# Mutating a nanobody against a YgjP-like metallopeptidase domain

The target was a YgjP-like metallopeptidase domain-containing protein from Alphaproteobacteria.

Target sequence: MSAAAEFEIVRHPTARRIRLTLDPASGRARLIVPKRAALKSAVAWAQGKAEWIAEQRARLPQPRPFAPGLVLTVADTVLTIDWQPGSRRRVEAVGETLSLSGPIETLPRRVETWLKRQALELLTEETAYYAARAGVTVARVATGDPRGRWGSCAHDGAIRYSWRLILAPGFVRRATVAHEVAHRVHMNHAPAFHALVAQLYGEDPTPARAWLREHGAALHWVGRSS

Starting nanobody, numbered sequentially: EVQLVESGGGLVQPGGSLRLSCAASGFFFGVKAMSWVRQAPGKGLEWVATIMGNGSPIDYVDSVKGRFTISRDNAKKSLYLQMNSLRAEDTAVYYCAKINYPEGIIESRGQGTLVTVSS

Modelled complex:
Amino acid sequence: MSAAAEFEIVRHPTARRIRLTLDPASGRARLIVPKRAALKSAVAWAQGKAEWIAEQRARLPQPRPFAPGLVLTVADTVLTIDWQPGSRRRVEAVGETLSLSGPIETLPRRVETWLKRQALELLTEETAYYAARAGVTVARVATGDPRGRWGSCAHDGAIRYSWRLILAPGFVRRATVAHEVAHRVHMNHAPAFHALVAQLYGEDPTPARAWLREHGAALHWVGRSS
Amino acid sequence: EVQLVESGGGLVQPGGSLRLSCAASGFFFGVKAMSWVRQAPGKGLEWVATIMGNGSPIDYVDSVKGRFTISRDNAKKSLYLQMNSLRAEDTAVYYCAKINYPEGIIESRGQGTLVTVSS
Repeated sequence: MSAAAEFEIVRHPTARRIRLTLDPASGRARLIVPKRAALKSAVAWAQGKAEWIAEQRARLPQPRPFAPGLVLTVADTVLTIDWQPGSRRRVEAVGETLSLSGPIETLPRRVETWLKRQALELLTEETAYYAARAGVTVARVATGDPRGRWGSCAHDGAIRYSWRLILAPGFVRRATVAHEVAHRVHMNHAPAFHALVAQLYGEDPTPARAWLREHGAALHWVGRSS
Repeated sequence: EVQLVESGGGLVQPGGSLRLSCAASGFFFGVKAMSWVRQAPGKGLEWVATIMGNGSPIDYVDSVKGRFTISRDNAKKSLYLQMNSLRAEDTAVYYCAKINYPEGIIESRGQGTLVTVSS
């Protein structure tokens, strides 16, 4: 099992030595190569590190595949997946359960589709709220599953979020939304941008950033088998 | 099917208080903005208050600020309106509404509960 590891190769202008890191959100290895270092040498060195990569992957959050009995916190509401055999019924939240029926092999996709729909609805409403407070317009809101960020704001005013934000606490999600809306006024992260984020959010966003730093990687493993 | 059932209306003297409740079913309550709207006799619908899915933010029409409090309990799928310092002009049928924010378009509402403020 010592196949050559796949890694993302990054030439870094200020790196002093070859480094191998692991992205906790994706589980993919990243090879950092100094601008002047020989790429062939760097790749050969990294290919010899399969055991180190395996050890780092073992430290990642455990996969939490969608299955009967999985407990999710969705928009601060605790729901347990309640699957029943029989005729297919729509996925729906009933009491403290996320209820569905039909072929078990369809459960993961149907639960994920339901979560994405709820996330888009909630994030669209929250974005509209903060946009009105900031006096700006937003071209559109979309969700995705990016590994390296929780949200982005394009120059044309399109905002895209990780759908997994619906699994985060509300204070974390709202701070992220306020952050992306603030980009409609300031495209950089200068002091004026940070002041606007705090004004829109209505409190210090530092605890929200700390939560994402500590717990954010685990959100990427919800609904994954490996 | 979306169902919204209001309760808690009644007859009260000016200066009195009432608490309205709304039981919701048929949708994921915790992600939807909810409103109270009211209709006085012979008048159109008037927006009263809105509360966002996670309980914040909250907005009120100016005429009720400081007197009315909207709240929700997502675990119980319930929306509330605490009405204090009631005035004759608050007399109306009060409806619980599931809305599209920020347009304020009512997607669903209940049959309403009558509040009468009269001496």

All structures and binding outcomes described here were predicted by computer, and none was measured.

## 1. F28M

In the nanobody's CDR1, F28 nestled among target residues V74, T77, L79, A93, W114 and Q118. With F28M, the modelled interaction became far weaker, and the starting sequence remained the working design. No reliable binding arrangement emerged for the mutant. Methionine is also hydrophobic, but its flexible chain probably could not fill this largely nonpolar pocket as a broad, rigid ring did.

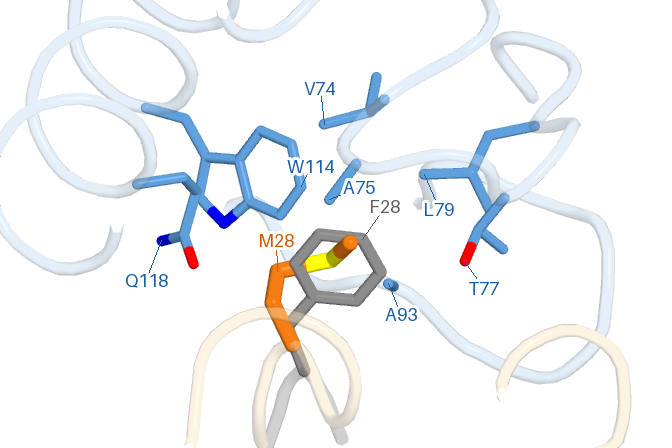
F28M among target V74, L79 and W114, with the old side chain gray, the new one orange and target residues blue. The close-ups each come from a single predicted structure, whose polar contacts are dashed; only those that persist from model to model count as bonds in the text.

## 2. K32Y

K32, also in CDR1, formed salt bridges with target E121 and E125. The calculation strongly disfavored K32Y, so lysine stayed. The mutant could not be placed on the target with confidence. A bulky, neutral ring was presumably a poor substitute for a positive charge between two carboxylates.

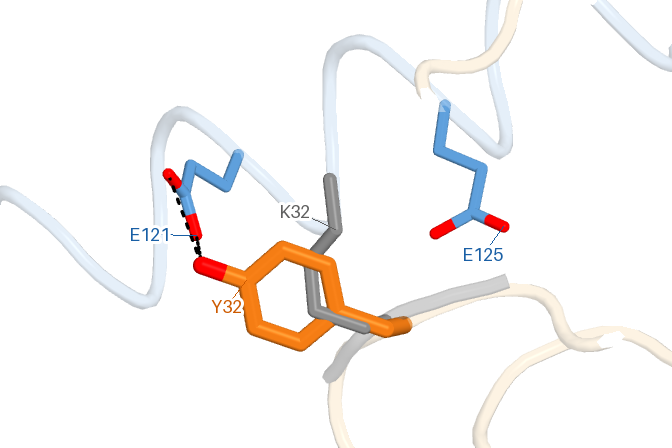
K32Y beside target E121 and E125.

## 3. N54D

N54 in CDR2 made a hydrogen bond to target D76. N54D was expected to enhance affinity, and it entered the working design.

The aspartate formed salt bridges with R173 and R174 on a target helix, although it also lay near the target's acidic D76 and E126. Because asparagine and aspartate have almost the same shape, the likely explanation was electrostatic: attraction to the arginines outweighed repulsion from the acids.

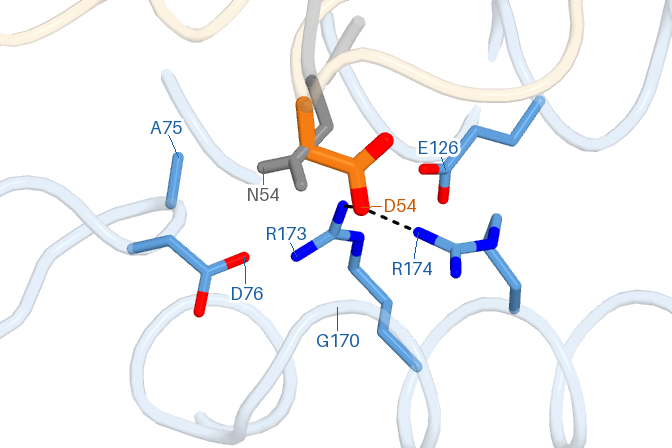
N54D with target D76, E126, R173 and R174.

## 4. D54Y

D54Y replaced the new aspartate, which paired with target R173 and R174, with an aromatic residue. The modelled interaction weakened, and D54 was retained. Tyrosine rested against target D76, G170 and R174 but could form no salt bridges. Packing and relief from nearby negative charges apparently did not repay the loss of the ion pairs.

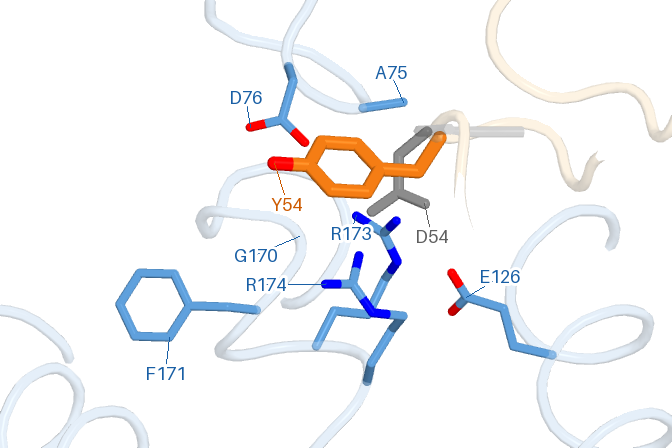
D54Y near target D76, G170, R173 and R174.

## 5. Y101T

Y101 in CDR3 lay against target A128 and Y129. Y101T left predicted affinity about the same and was not carried forward. The smaller threonine leaned on target E125 instead. One contact may have compensated for the others, suggesting that the ring was dispensable in this background.

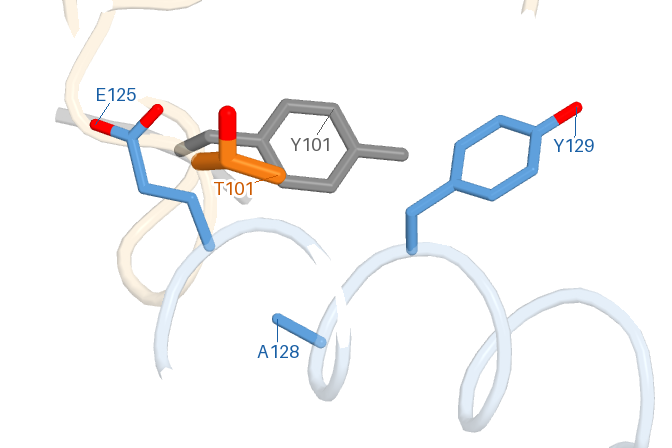
Y101T alongside target E125, A128 and Y129.

## 6. F28R

F28R changed the CDR1 phenylalanine seated in the target pocket lined by V74, L79 and W114. It was expected to reduce affinity sharply, and the working design kept F28. The model found no dependable pose from which to read new contacts. Burying a charged group among mostly nonpolar side chains is costly, which probably compounded the loss of the ring.

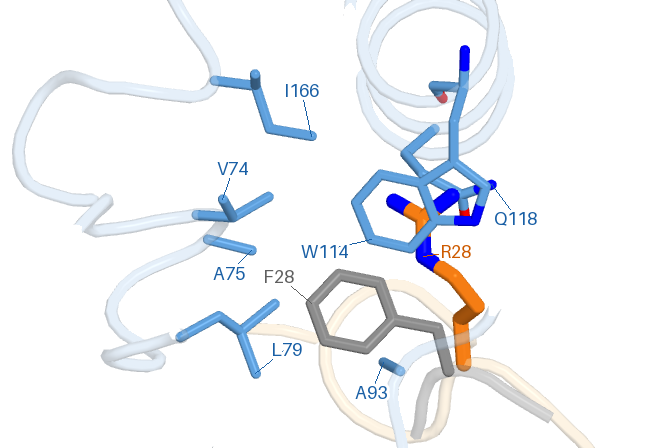
F28R laid onto the earlier design's pose, among target V74, L79, W114 and I166.

## 7. K32N

In the working design, K32 packed against target E121 and formed salt bridges with both E121 and E125. K32N was disfavored by the calculation and set aside. Asparagine still reached both glutamates, but through hydrogen bonds. Together with K32Y, this suggested that a compact polar residue could preserve the pose, while a positive charge suited the acidic patch better.

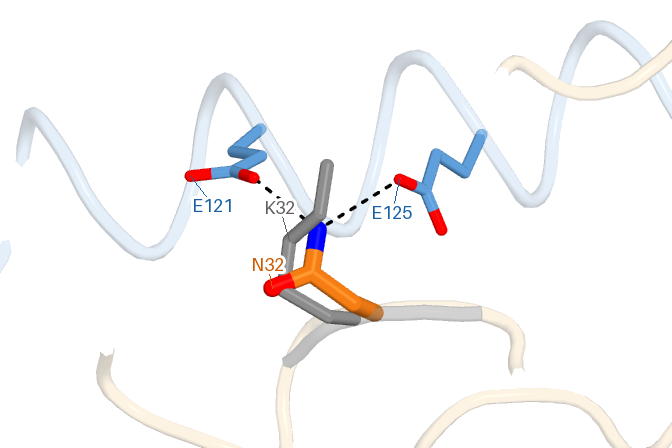
K32N facing target E121 and E125.

## 8. A33V

A33 in CDR1 used its backbone to hydrogen-bond to target E125. After A33V, the modelled interaction was essentially unchanged, so the working design kept alanine. Valine packed against E125 in place of that bond, and nanobody M52 gained contact with target Y129. The exchange of a polar contact for extra packing appeared to be roughly even.

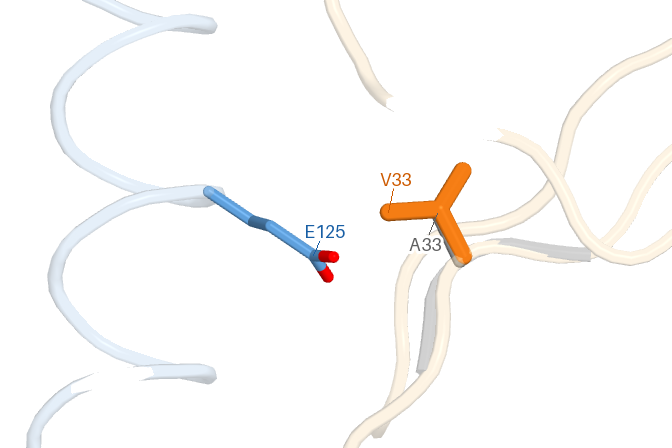
A33V next to target E125.

## 9. P102A

P102 in CDR3 sat against target A128. P102A made the modelled interaction much stronger and joined N54D in the working design.

Alanine only grazed target T124 and A128, so its own contacts did not explain the gain. Elsewhere, the backbone of nanobody Y101 formed a hydrogen bond to target E125, and nanobody M52 met target Y129. Proline's ring takes up space and restricts the backbone, so removing it may have let the loop settle more comfortably against the target helix.

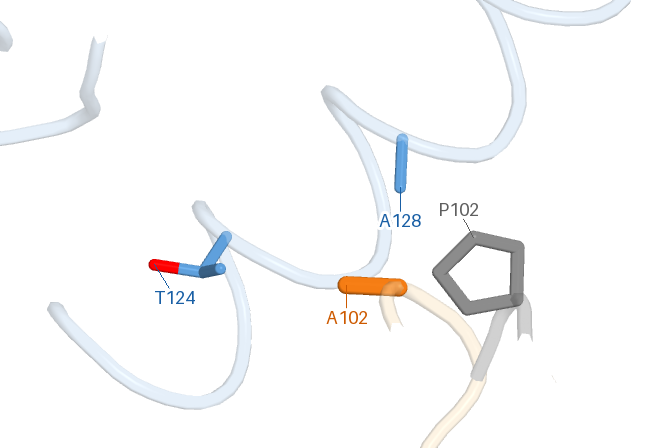
P102A opposite target T124 and A128.

## 10. A102Y

A102Y put a large ring where alanine had only brushed target T124 and A128. The mutation was expected to reduce affinity, and A102 stayed. Tyrosine made fuller contact with both target residues, showing that more contact need not improve a prediction. As with proline, a side chain larger than alanine may have hindered the loop's fit.

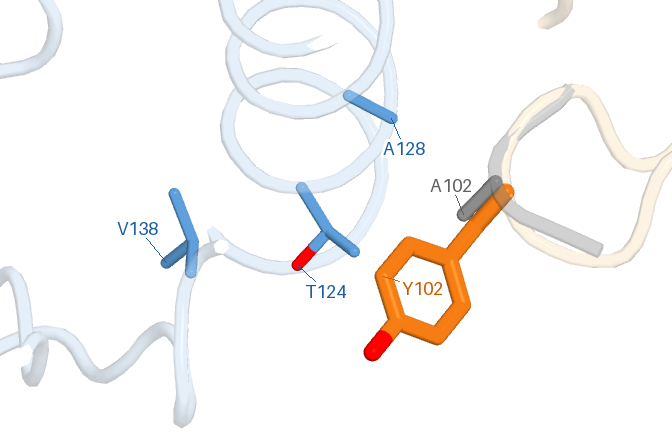
A102Y with target T124, A128 and V138.

## 11. A33V/S56L

This mutant altered both A33, whose backbone bonded to target E125, and S56 in CDR2, which scarcely reached target R174. The calculation favored A33V/S56L, and both mutations passed into the working design.

V33 packed against E125, and L56 against R174. Nanobody M52 gained contact with target E126, framework K77 hydrogen-bonded to the backbone of target G95, and the nanobody's A102 backbone bonded to E125. Meanwhile, E125 lost its salt bridge with nanobody K32 and its packing with Y101. Glutamate and arginine have hydrocarbon stems that can support nonpolar neighbors, which may have helped, but this comparison could not divide the credit between the mutations.

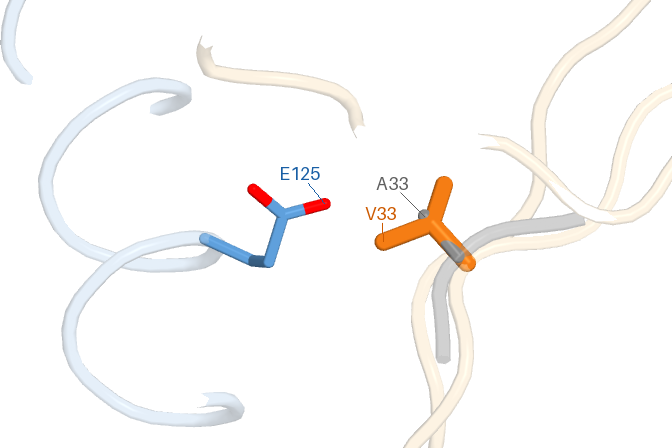
The A33V mutation of the pair, beside target E125.

## 12. N100I

N100 in CDR3 made only glancing contact with target E125. The calculation was indifferent to N100I, and asparagine was retained. Isoleucine was similarly peripheral to E125, so the switch from polar to nonpolar probably had little to act on.

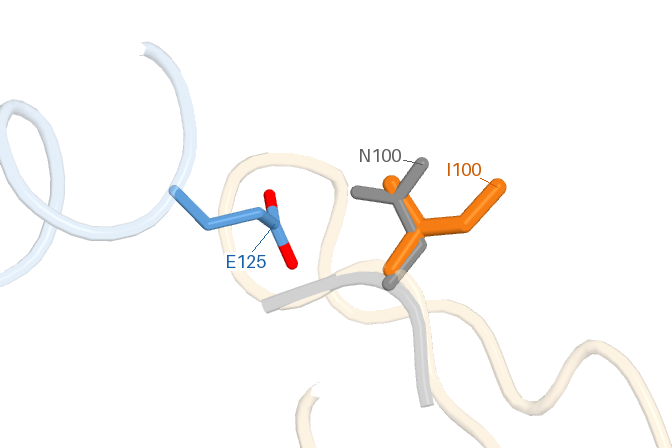
N100I near target E125.

## 13. F28L/V31P

Within CDR1, F28 filled its target pocket, now including A75, while V31 rested on target L122. With F28L/V31P the modelled interaction grew weaker, and neither mutation was kept.

The nanobody shifted on the target. L28 merely skimmed target T77, whereas P31 contacted target A75 and L122. Nanobody K32 switched its salt bridge from target E121 to E125, and nanobody V33 and M52 left E125, gaining target Y129 and Y130, respectively. Poor filling of the pocket would agree with the other F28 mutants, but proline could also have reshaped the loop.

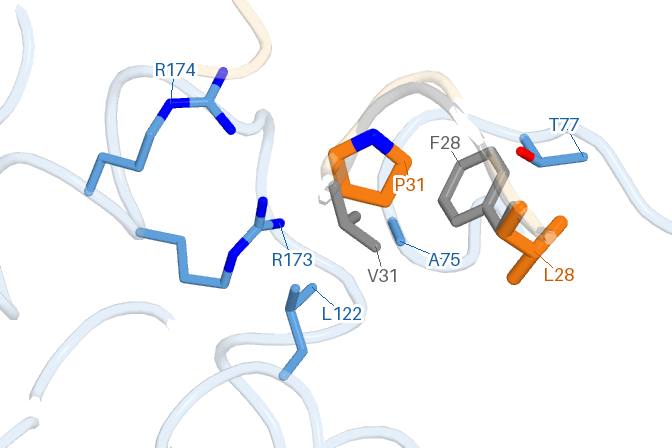
F28L/V31P with the old binder laid onto the new pose, showing target A75, T77, L122, R173 and R174.

## 14. D54Q/Y101S

Nanobody D54 paired with target R173 and R174, while Y101 lay on target A128 and Y129 and bonded through its backbone to E125. D54Q/Y101S was heavily disfavored by the calculation, leaving the working design as it was.

Q54 hydrogen-bonded to the backbone of target A75, and S101 to E125. The arginine salt bridges vanished, as did the contacts from nanobody L56, K77 and A102 to target R174, G95 and E125, respectively. Earlier mutants made the lost charge a plausible cause, since Y101T had been tolerated. However, serine was never tested alone, and the background had since changed.

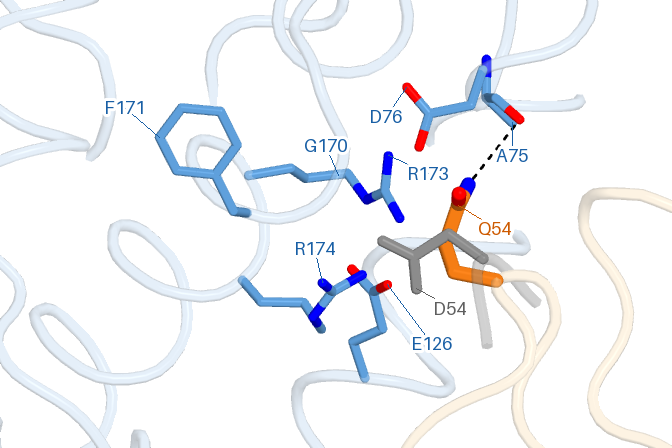
The D54Q mutation of the pair, among target A75, D76, R173 and R174.

## 15. L56S

L56S restored serine where the CDR2 leucine lay against target R174. Expected affinity hardly moved, and the working design kept L56. Serine made only marginal contact with R174, so the leucine's packing seemed to add little. This hinted that V33 mattered in mutant 11, although A33V alone had been neutral before P102A was present.

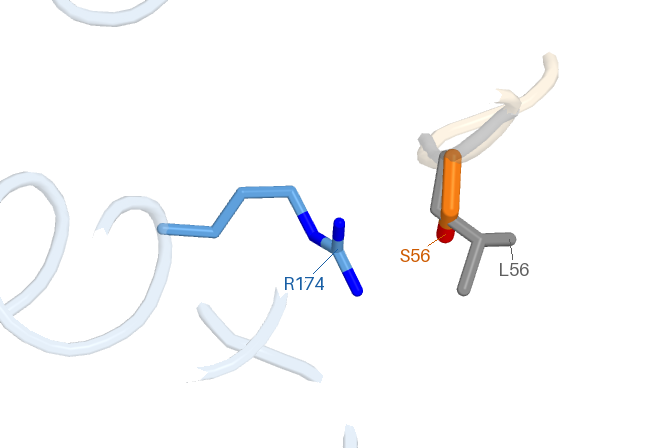
L56S beside target R174.

## What the predictions favor

The best design overall was mutant 11, which carried A33V/N54D/S56L/P102A and had a far stronger modelled interaction than the starting nanobody. Its interface was predicted with confidence.

Final sequence: EVQLVESGGGLVQPGGSLRLSCAASGFFFGVKVMSWVRQAPGKGLEWVATIMGDGLPIDYVDSVKGRFTISRDNAKKSLYLQMNSLRAEDTAVYYCAKINYAEGIIESRGQGTLVTVSS

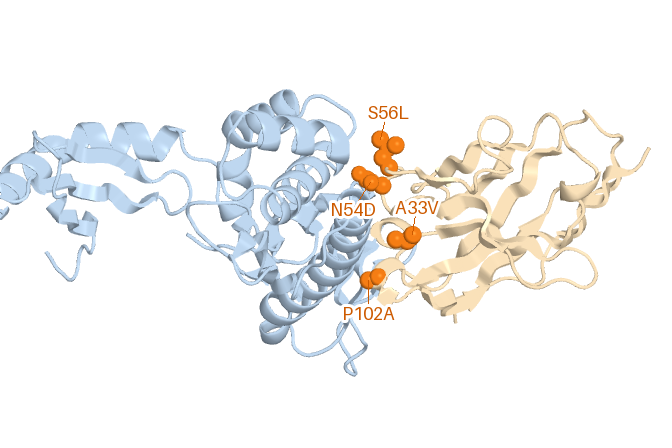
The whole final complex, with the target pale blue, the nanobody pale orange and side chains that differ from the start as orange spheres.

For this target, the predictions favor a binder with phenylalanine at position 28 to fill the pocket around target V74, L79 and W114. They also favor complementary charges: lysine at 32 beside target E121 and E125, and aspartate at 54 facing target R173 and R174. At 102 they prefer a small alanine, which probably helps the CDR3 backbone hydrogen-bond to target E125.

Binder V33 and L56 are favored as a pair, although serine serves about as well at 56. Isoleucine at 100 and threonine at 101 were each tolerated where tested. The calculations argue against replacing the ring at 28 with a flexible or charged chain, removing the charge at 32 or 54, and placing proline or a bulky aromatic residue at 102.